# An antibody Fv against the UPF0342 protein GX532_01655

The target, from Bacillota, has this sequence, which may be one domain of the protein: MIYDQAHKLARAIRASSEYRDLKAAQKQLEKNEESQKVLHDFQAKQFEIQTLQMLGQEVSLEKKEEFEKMSEVLQFHPTVQDYLQAEYRMIKIMGDIQKIITDALGLDRFEVEE

The starting antibody Fv has these heavy and light chains: VH: QVQLQQSDAELVKPGASVKISCKASGYYFDYDSVHWAKQKPEQGLEWIGYIRFYDGETKYNEKFKGKATLTADKSSSTAYMQLNSLTSEDSAVYFCKRSSSPHWGQGTTLTVSS VL: DIQMTQSPASLSVSVGETVTITCRASENIDKRLAWYQQKQGKSPQLLVYAADKLMDGVPSRFSGSGSGTQYSLKINSLQSEDFGSYYCQHYDGGVRTFGGGTRLEIK

The two are predicted to dock like this:
């Protein structure tokens, strides 16, 4: 019963415009090696900054400037922008689904109770 | 698709202040920046400055220091520009733009009239 | 501060002609230059970046060139939809400087 519903959910996600847009964006991105490099470099820098934040470390002025320069390069690569937007929408859907499940089970209360 | 929605046109009196908004939809506003530009009728574009959403860092064209104040609200993905001590020289269309996107906001017309 | 001098300020031409618009920077900008097209009442649209690279979807009749302090946008075989205003822009790590613009009008 639970797994039948999970399969139905997976089919619904696969039929969504969000999934379709992500696959289309991936296909266009695969055609351009320069854009693929831009995406890779952007994601690596984003991960580096997020890691510093998780460790509670200040992000240096130099790293902020590097990210700003990388962000200005993104404007020239619409296929990278399309991919990042499509990826964000998929992450949001998956997060919304997780929140629906967590709220229904009350799991947040158990984890934050002290 | 990333879009920027700016607030409606304003008609104001000299000496007043106005606050123009620029709401971003779509993915990331972390280390991205919102740039602002001014365009008087039949004149060119003038860069005002930017604000980075993550840390609130601003940079201004020297010409606009004291005239413009940039702020941002990360939770609503909205950037703001306040213009102070308005004169007829401030009558213009004002545009916003994300650093990482080639797309501009639709523009906000400001008319300063006694 | 970088200054951008764009010329001509306006140009009246016929469909099918070839147009060249120039931008001069006050110092070497190392090809960190973009070209925008702006139709009346619309937001600017990016045509060229890095001095000579066309954005996807921009017709090949547009071309950018230049290095150092001297840059040009060339439009071959002008079409009716090409009339409007054109701006060069220097960009450098958050700082932006526009040229004065060129109004391209039908003769």

Antibody residues are marked HC or LC and numbered sequentially along each chain. Residues without a chain label belong to the target. All structures and effects on binding are computed rather than measured, so they may be mistaken.

The site is mostly helical. In the starting model, CDR-H1 reaches Ile49, Phe67 and the stretch from Leu84 to Tyr88, while CDR-H2 meets Lys64 and Glu68. CDR-H3 lies along Ser71, Leu74 and Gln75. The light chain surrounds Phe76 and forms salt bridges with Glu34 and Glu72.

## CDR-H3 and CDR-H1

The first mutant has phenylalanine in place of HC Ser100, and predicted affinity is about unchanged. The ring keeps serine's packing on Ser71 and Leu74 and adds Phe42. However, a backbone hydrogen bond to Gln81 replaces the one to Gln75, and CDR-H1 loses touch with Ile49 and Leu84. Gains and losses may cancel, and serine stays.

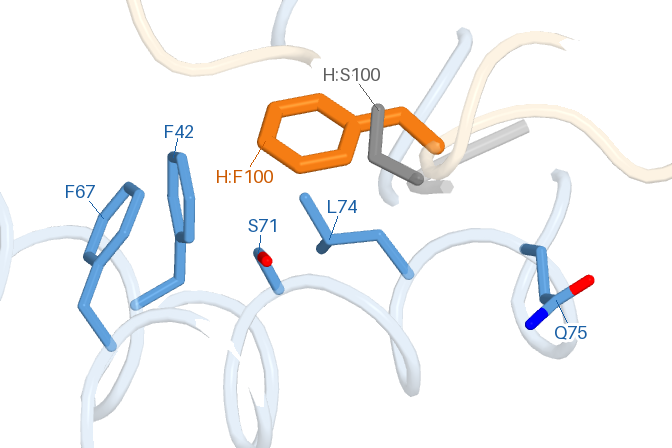
Phenylalanine (orange) in place of HC Ser100 (gray), with target residues including Phe42, Ser71 and Leu74 in blue. The close-ups each come from a single predicted structure, whose polar contacts are dashed; the text goes by what most predictions agree on, which may be fewer bonds.

Glycine in place of HC Tyr28 also draws level with the starting design in silico. The tyrosine has no stable contact, and glycine only grazes Tyr88, so the ring appears to contribute little. The substitution is not kept.

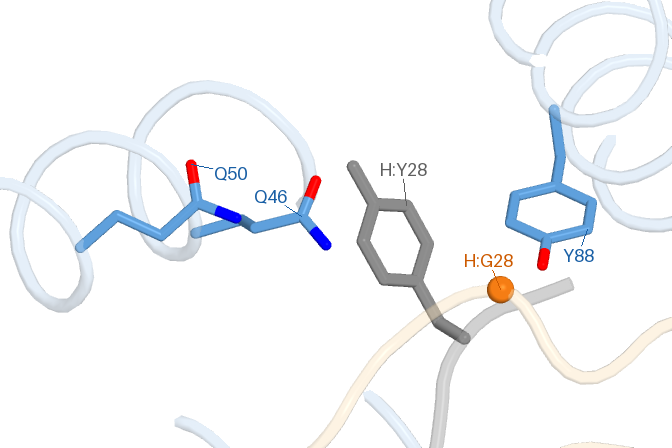
Glycine in place of HC Tyr28, with Gln46, Gln50 and Tyr88.

With aspartate in place of HC Gly26 and glutamine in place of HC Pro102, predicted affinity increases. Where glycine merely brushes Tyr88, aspartate packs on Gln85 and forms a salt bridge with Arg89. HC Gln102 trades proline's packing on Gln75 for a backbone hydrogen bond to Gln81, perhaps because glutamine has the backbone NH that proline lacks. Either substitution could be responsible, and both enter the best design so far.

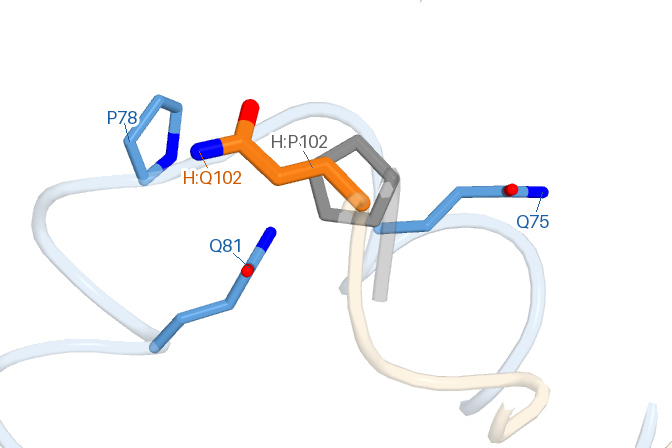
Glutamine in place of HC Pro102, with Gln75, Pro78 and Gln81.

Asparagine in place of HC Phe29 comes out behind in the prediction. The phenylalanine has no consistent contact at this stage, whereas asparagine rests on Tyr88. Elsewhere, though, HC Tyr31 leaves Ile49 and HC Ser100 leaves Ser71. The ring may help shape CDR-H1, and it is retained.

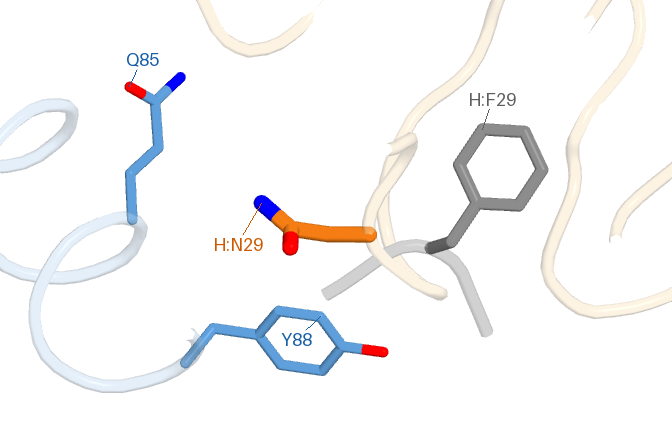
Asparagine in place of HC Phe29, with Gln85 and Tyr88.

## The faces around Glu68, Glu72 and Gln81

One mutant combines tyrosine in place of HC Arg52, lysine in place of HC Glu57, isoleucine in place of LC Tyr49 and proline in place of LC Asp92. It underperforms by a wide margin in silico. HC Tyr52 removes a positive charge beside Lys64 and hydrogen-bonds to its backbone, but gives up the salt bridge with Glu68. LC Ile49 still touches Phe76, yet LC Met55 no longer does, and LC Arg96 loses Glu72. The two broken salt bridges are a plausible cause, and the mutant is dropped.

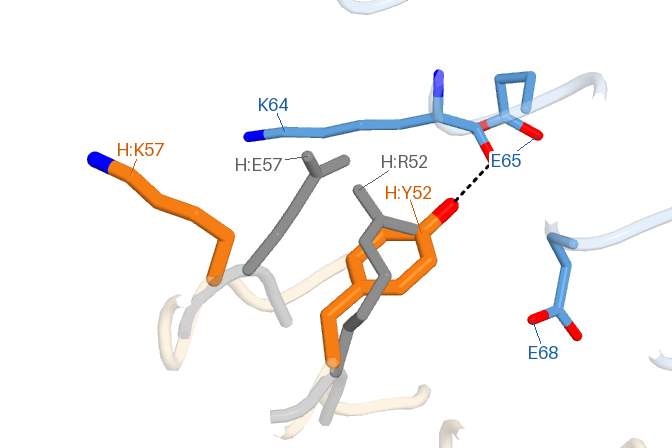
Tyrosine in place of HC Arg52 and lysine in place of HC Glu57, with Lys64, Glu65 and Glu68.

Leucine in place of HC Ser101 outperforms the best design so far in silico. Serine hardly reaches Gln75 or Gln81, but leucine packs on Gln81, whose methylene groups can support a nonpolar neighbor. CDR-H1 seems to settle as well: HC Asp26 gains Tyr88, HC Tyr27 gains Gln81, and the HC Ser25 backbone bonds to Gln85. Leucine is carried forward.

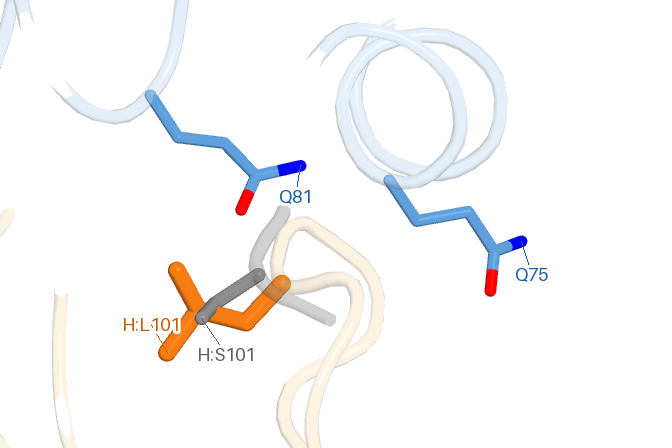
Leucine in place of HC Ser101, with Gln75 and Gln81.

Threonine in place of HC Ser99, together with isoleucine in place of LC Gly93, leaves predicted affinity about the same. HC Thr99 exchanges a hydrogen bond to Ser71 for packing on Ser71 and Glu72. LC Ile93 exchanges a backbone hydrogen bond to Glu72 for packing along Glu65, Glu68 and Lys69. The pair is not adopted here.

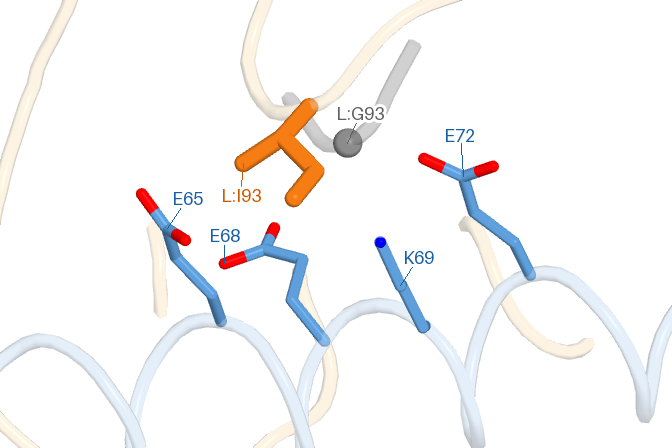
Isoleucine in place of LC Gly93, with Glu65, Glu68, Lys69 and Glu72.

With threonine in place of HC Ser99 alone, predicted affinity decreases, so serine remains. The local exchange is the same, but HC Asp26 loses its salt bridge with Arg89 and HC Tyr27 loses Gln81. Comparing the two mutants suggests that LC Ile93 offsets a cost of the threonine.

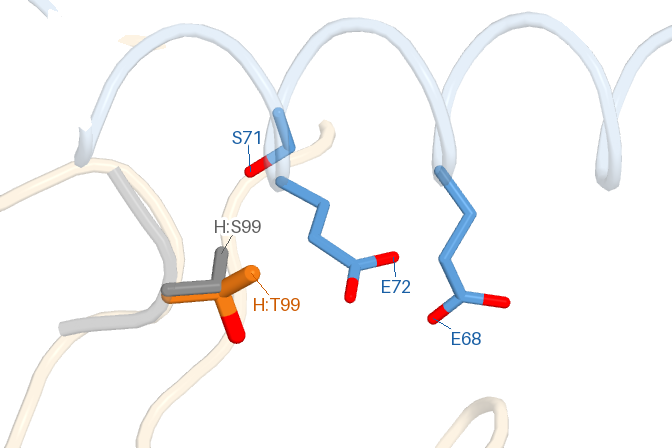
Threonine in place of HC Ser99, with Glu68, Ser71 and Glu72.

## CDR-H1, CDR-H3 and the light chain

The next mutant has glutamate in place of HC Asp26, methionine in place of HC Tyr27, arginine in place of HC Tyr31 and leucine in place of LC Tyr49. It comes out far behind in the prediction and is discarded. No reliable complex emerges, so the new contacts are unknown. The three removed rings normally cover Leu84, Ile49, Phe67 and Phe76, and losing so much hydrophobic packing may be the reason.

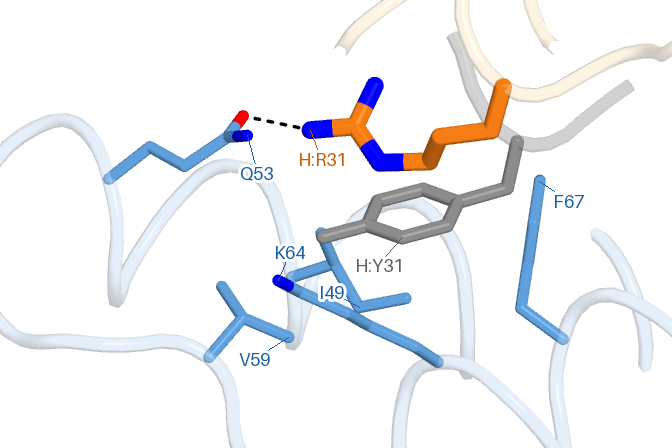
Arginine in place of HC Tyr31, with Ile49, Lys64 and Phe67.

Predicted affinity decreases sharply with glycine in place of HC Asp26, tyrosine in place of HC Phe29, aspartate in place of HC Leu101 and proline in place of HC Gln102. The two reversions remove the Arg89 salt bridge and a backbone bond to Gln81, while HC Asp101 abandons leucine's packing. HC Phe29 by now sits on Phe42, Ser71 and Leu74, but the tyrosine lies instead on Gln85 and Tyr88. The blame cannot be divided, and none is kept.

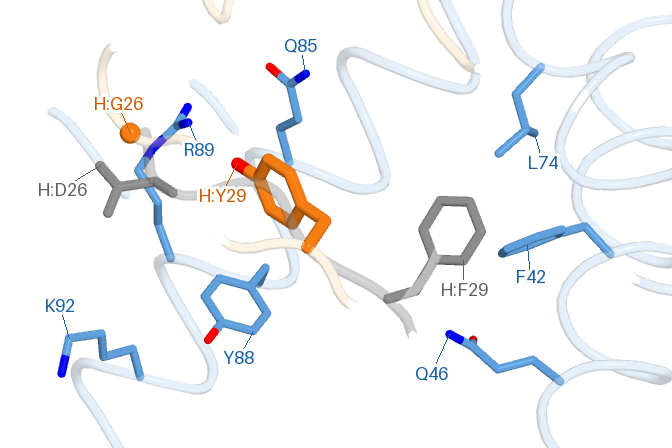
Tyrosine in place of HC Phe29 and glycine in place of HC Asp26, with Phe42, Gln85, Tyr88 and Arg89.

Another mutant carries aspartate in place of HC Tyr27, tyrosine in place of HC Lys97, tryptophan in place of HC Leu101 and arginine in place of LC Lys53. It underperforms heavily in silico and is set aside. HC Trp101 packs on Gln81 and Gln85, and LC Arg53 pairs with Glu34. These gains apparently cannot repay the losses: HC Asp27 touches Tyr88 rather than Gln81, Leu84 and Gln85, and HC Tyr97 lacks lysine's hydrogen bond to Gln75.

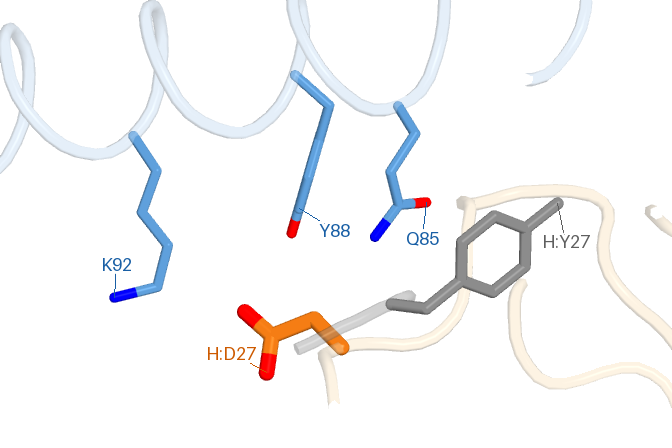
Aspartate in place of HC Tyr27, with Gln85, Tyr88 and Lys92, the old binder being laid onto the new pose.

Lysine in place of HC Ser33, histidine in place of HC Ser99, leucine in place of LC Tyr49 and arginine in place of LC Asp92 together fall far behind in the prediction. The binding pose is too uncertain to interpret. The two serines normally hydrogen-bond to Glu68 and Ser71, and larger residues may not fit there, even with a charge that suits the nearby glutamates. The best design so far stands.

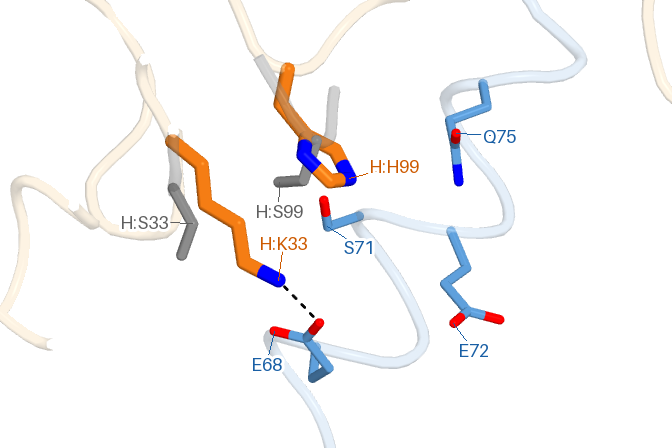
Histidine in place of HC Ser99 and lysine in place of HC Ser33, with Glu68, Ser71, Glu72 and Gln75.

With tyrosine in place of HC Phe29, aspartate in place of HC Leu101, arginine in place of LC Lys53 and isoleucine in place of LC Asp92, predicted affinity decreases greatly. Neither new light-chain residue holds a contact. HC Asp101 only skims Gln75 and Gln81, and HC Tyr29 again lies away from Phe42. HC Tyr27 also loses Gln81 and Gln85, suggesting a loosened CDR-H1. This mutant is not kept.

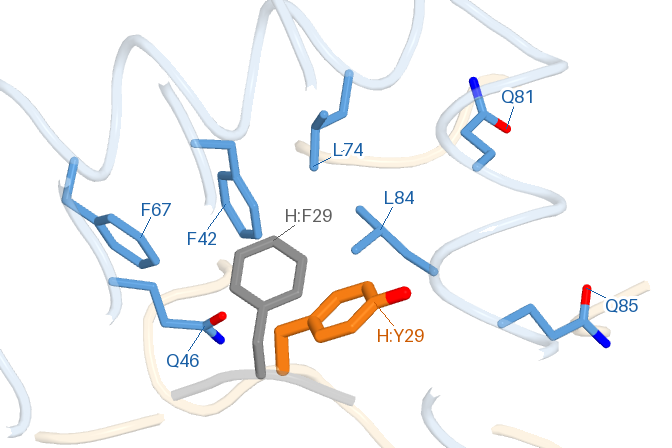
Tyrosine in place of HC Phe29, with Phe42, Leu74, Gln81, Leu84 and Gln85.

Combining tyrosine in place of HC Phe29, lysine in place of HC Glu57, threonine in place of HC Ser99 and isoleucine in place of LC Gly93 gives a mutant that comes out ahead in the prediction. HC Tyr29 now packs among Phe42, Ile49, Phe67, Met70 and Ser71 and hydrogen-bonds to the Phe67 backbone. HC Asp26 adds a salt bridge with Lys92.

The threonine and isoleucine pair is neutral by itself, and HC Lys57 makes no lasting contact, so the tyrosine is the likeliest contributor, although it is not isolated. Both earlier HC Tyr29 mutants lack HC Leu101, which hints that the ring's placement depends on its surroundings. All four substitutions join the best design so far.

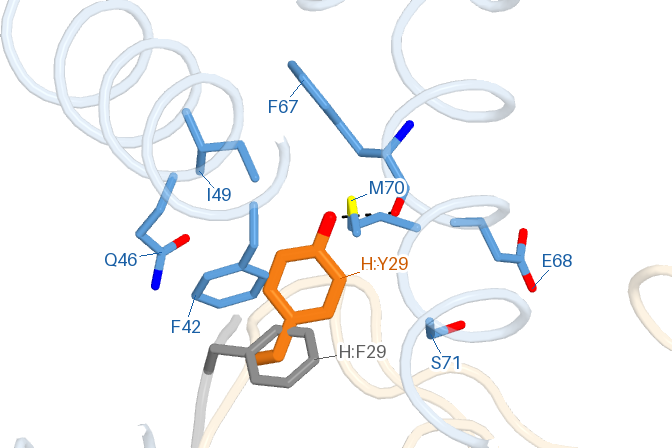
Tyrosine in place of HC Phe29, with Phe42, Ile49, Phe67, Met70 and Ser71.

## The helix from Gln81 to Lys92 and neighboring contacts

Threonine in place of HC Leu101, with asparagine in place of LC Asp92, underperforms markedly in silico. Threonine still packs on Gln81, and asparagine, like aspartate, scarcely meets Glu72, so the local contacts explain little. Nearby, HC Gln1, HC Val2 and HC Ser25 lose contacts with Asp82, Gln81 and Gln85, respectively. Leucine may brace this region, and both substitutions are dropped.

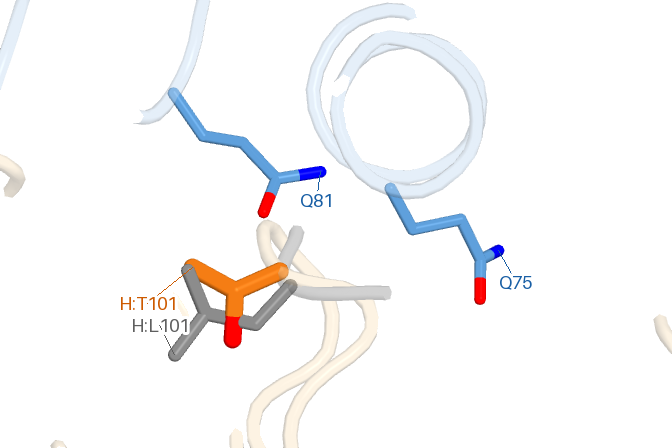
Threonine in place of HC Leu101, with Gln75 and Gln81.

Arginine in place of HC Asp26 causes a large decrease in predicted affinity. Aspartate packs on Tyr88 and pairs with both Arg89 and Lys92, whereas arginine only brushes Gln85. The same three framework contacts disappear, and new packing by HC Tyr28 does not compensate. This single substitution points to charge repulsion, and aspartate stays.

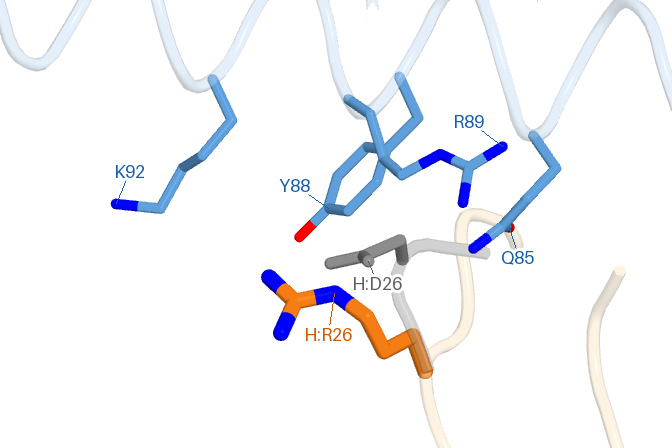
Arginine in place of HC Asp26, with Gln85, Tyr88, Arg89 and Lys92.

A mutant with proline in place of HC Tyr29, phenylalanine in place of HC Tyr31, lysine in place of LC Tyr49 and leucine in place of LC Ile93 comes out far behind in the prediction. It yields no dependable pose and is discarded. Proline cannot supply tyrosine's broad packing, and lysine puts a charge beside Phe76, either of which could account for the result.

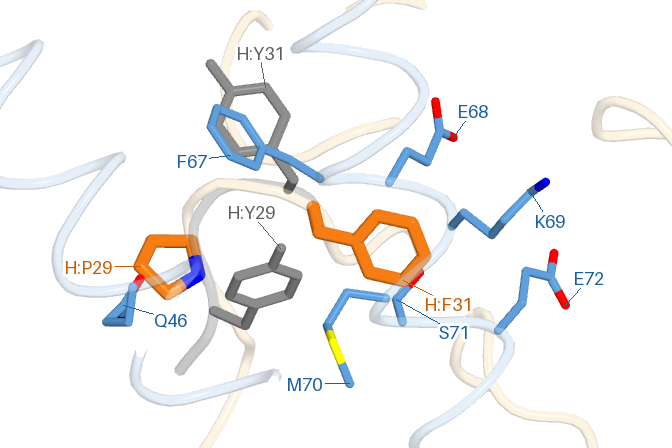
Phenylalanine in place of HC Tyr31 and proline in place of HC Tyr29, with Phe67, Met70 and Ser71, the mutant being laid onto the earlier design's pose.

## What the target asks of a binder

The best design overall carries HC Asp26, HC Tyr29, HC Lys57, HC Thr99, HC Leu101, HC Gln102 and LC Ile93. It far outperforms the starting design in silico, and its interface is predicted with confidence.

Its sequence is: VH: QVQLQQSDAELVKPGASVKISCKASDYYYDYDSVHWAKQKPEQGLEWIGYIRFYDGKTKYNEKFKGKATLTADKSSSTAYMQLNSLTSEDSAVYFCKRTSLQHWGQGTTLTVSS VL: DIQMTQSPASLSVSVGETVTITCRASENIDKRLAWYQQKQGKSPQLLVYAADKLMDGVPSRFSGSGSGTQYSLKINSLQSEDFGSYYCQHYDIGVRTFGGGTRLEIK

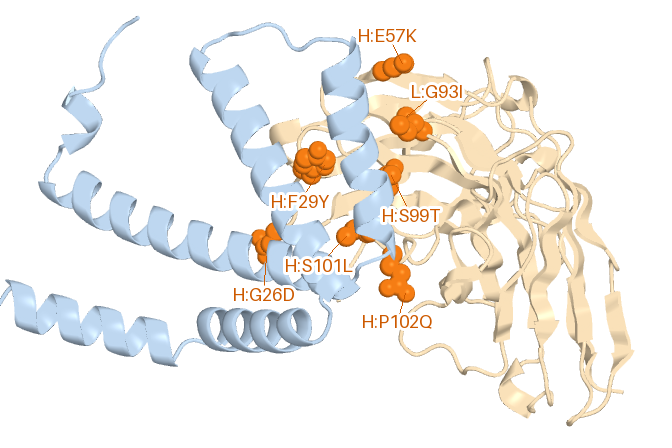
The final complex, with the target in pale blue, the binder in pale orange and side chains that differ from the start as orange spheres.

The predictions favor an acidic residue at HC 26, facing Arg89 and Lys92, and leucine at HC 101 against Gln81, with glutamine beside it at HC 102. They favor aromatic rings on the hydrophobic patches: HC Tyr29 and HC Tyr31 around Ile49 and Phe67, HC Tyr27 on Leu84, and LC Tyr49 and LC Tyr91 on Phe76. The best model also retains HC Arg52 against Glu68, LC Arg96 against Glu72 and HC Lys97 against Gln75. HC 99 stays small, with threonine favored only in mutants that also carry LC Ile93.

The clearest things to avoid are a positive charge at HC 26 and a small polar residue such as asparagine at HC 29. Replacing HC Tyr27, HC Tyr31, HC Leu101 or LC Tyr49 also accompanies large predicted losses, though always alongside other substitutions. Extra bulk at HC 100 brings no predicted gain, a reminder that a new contact may cost others across the interface.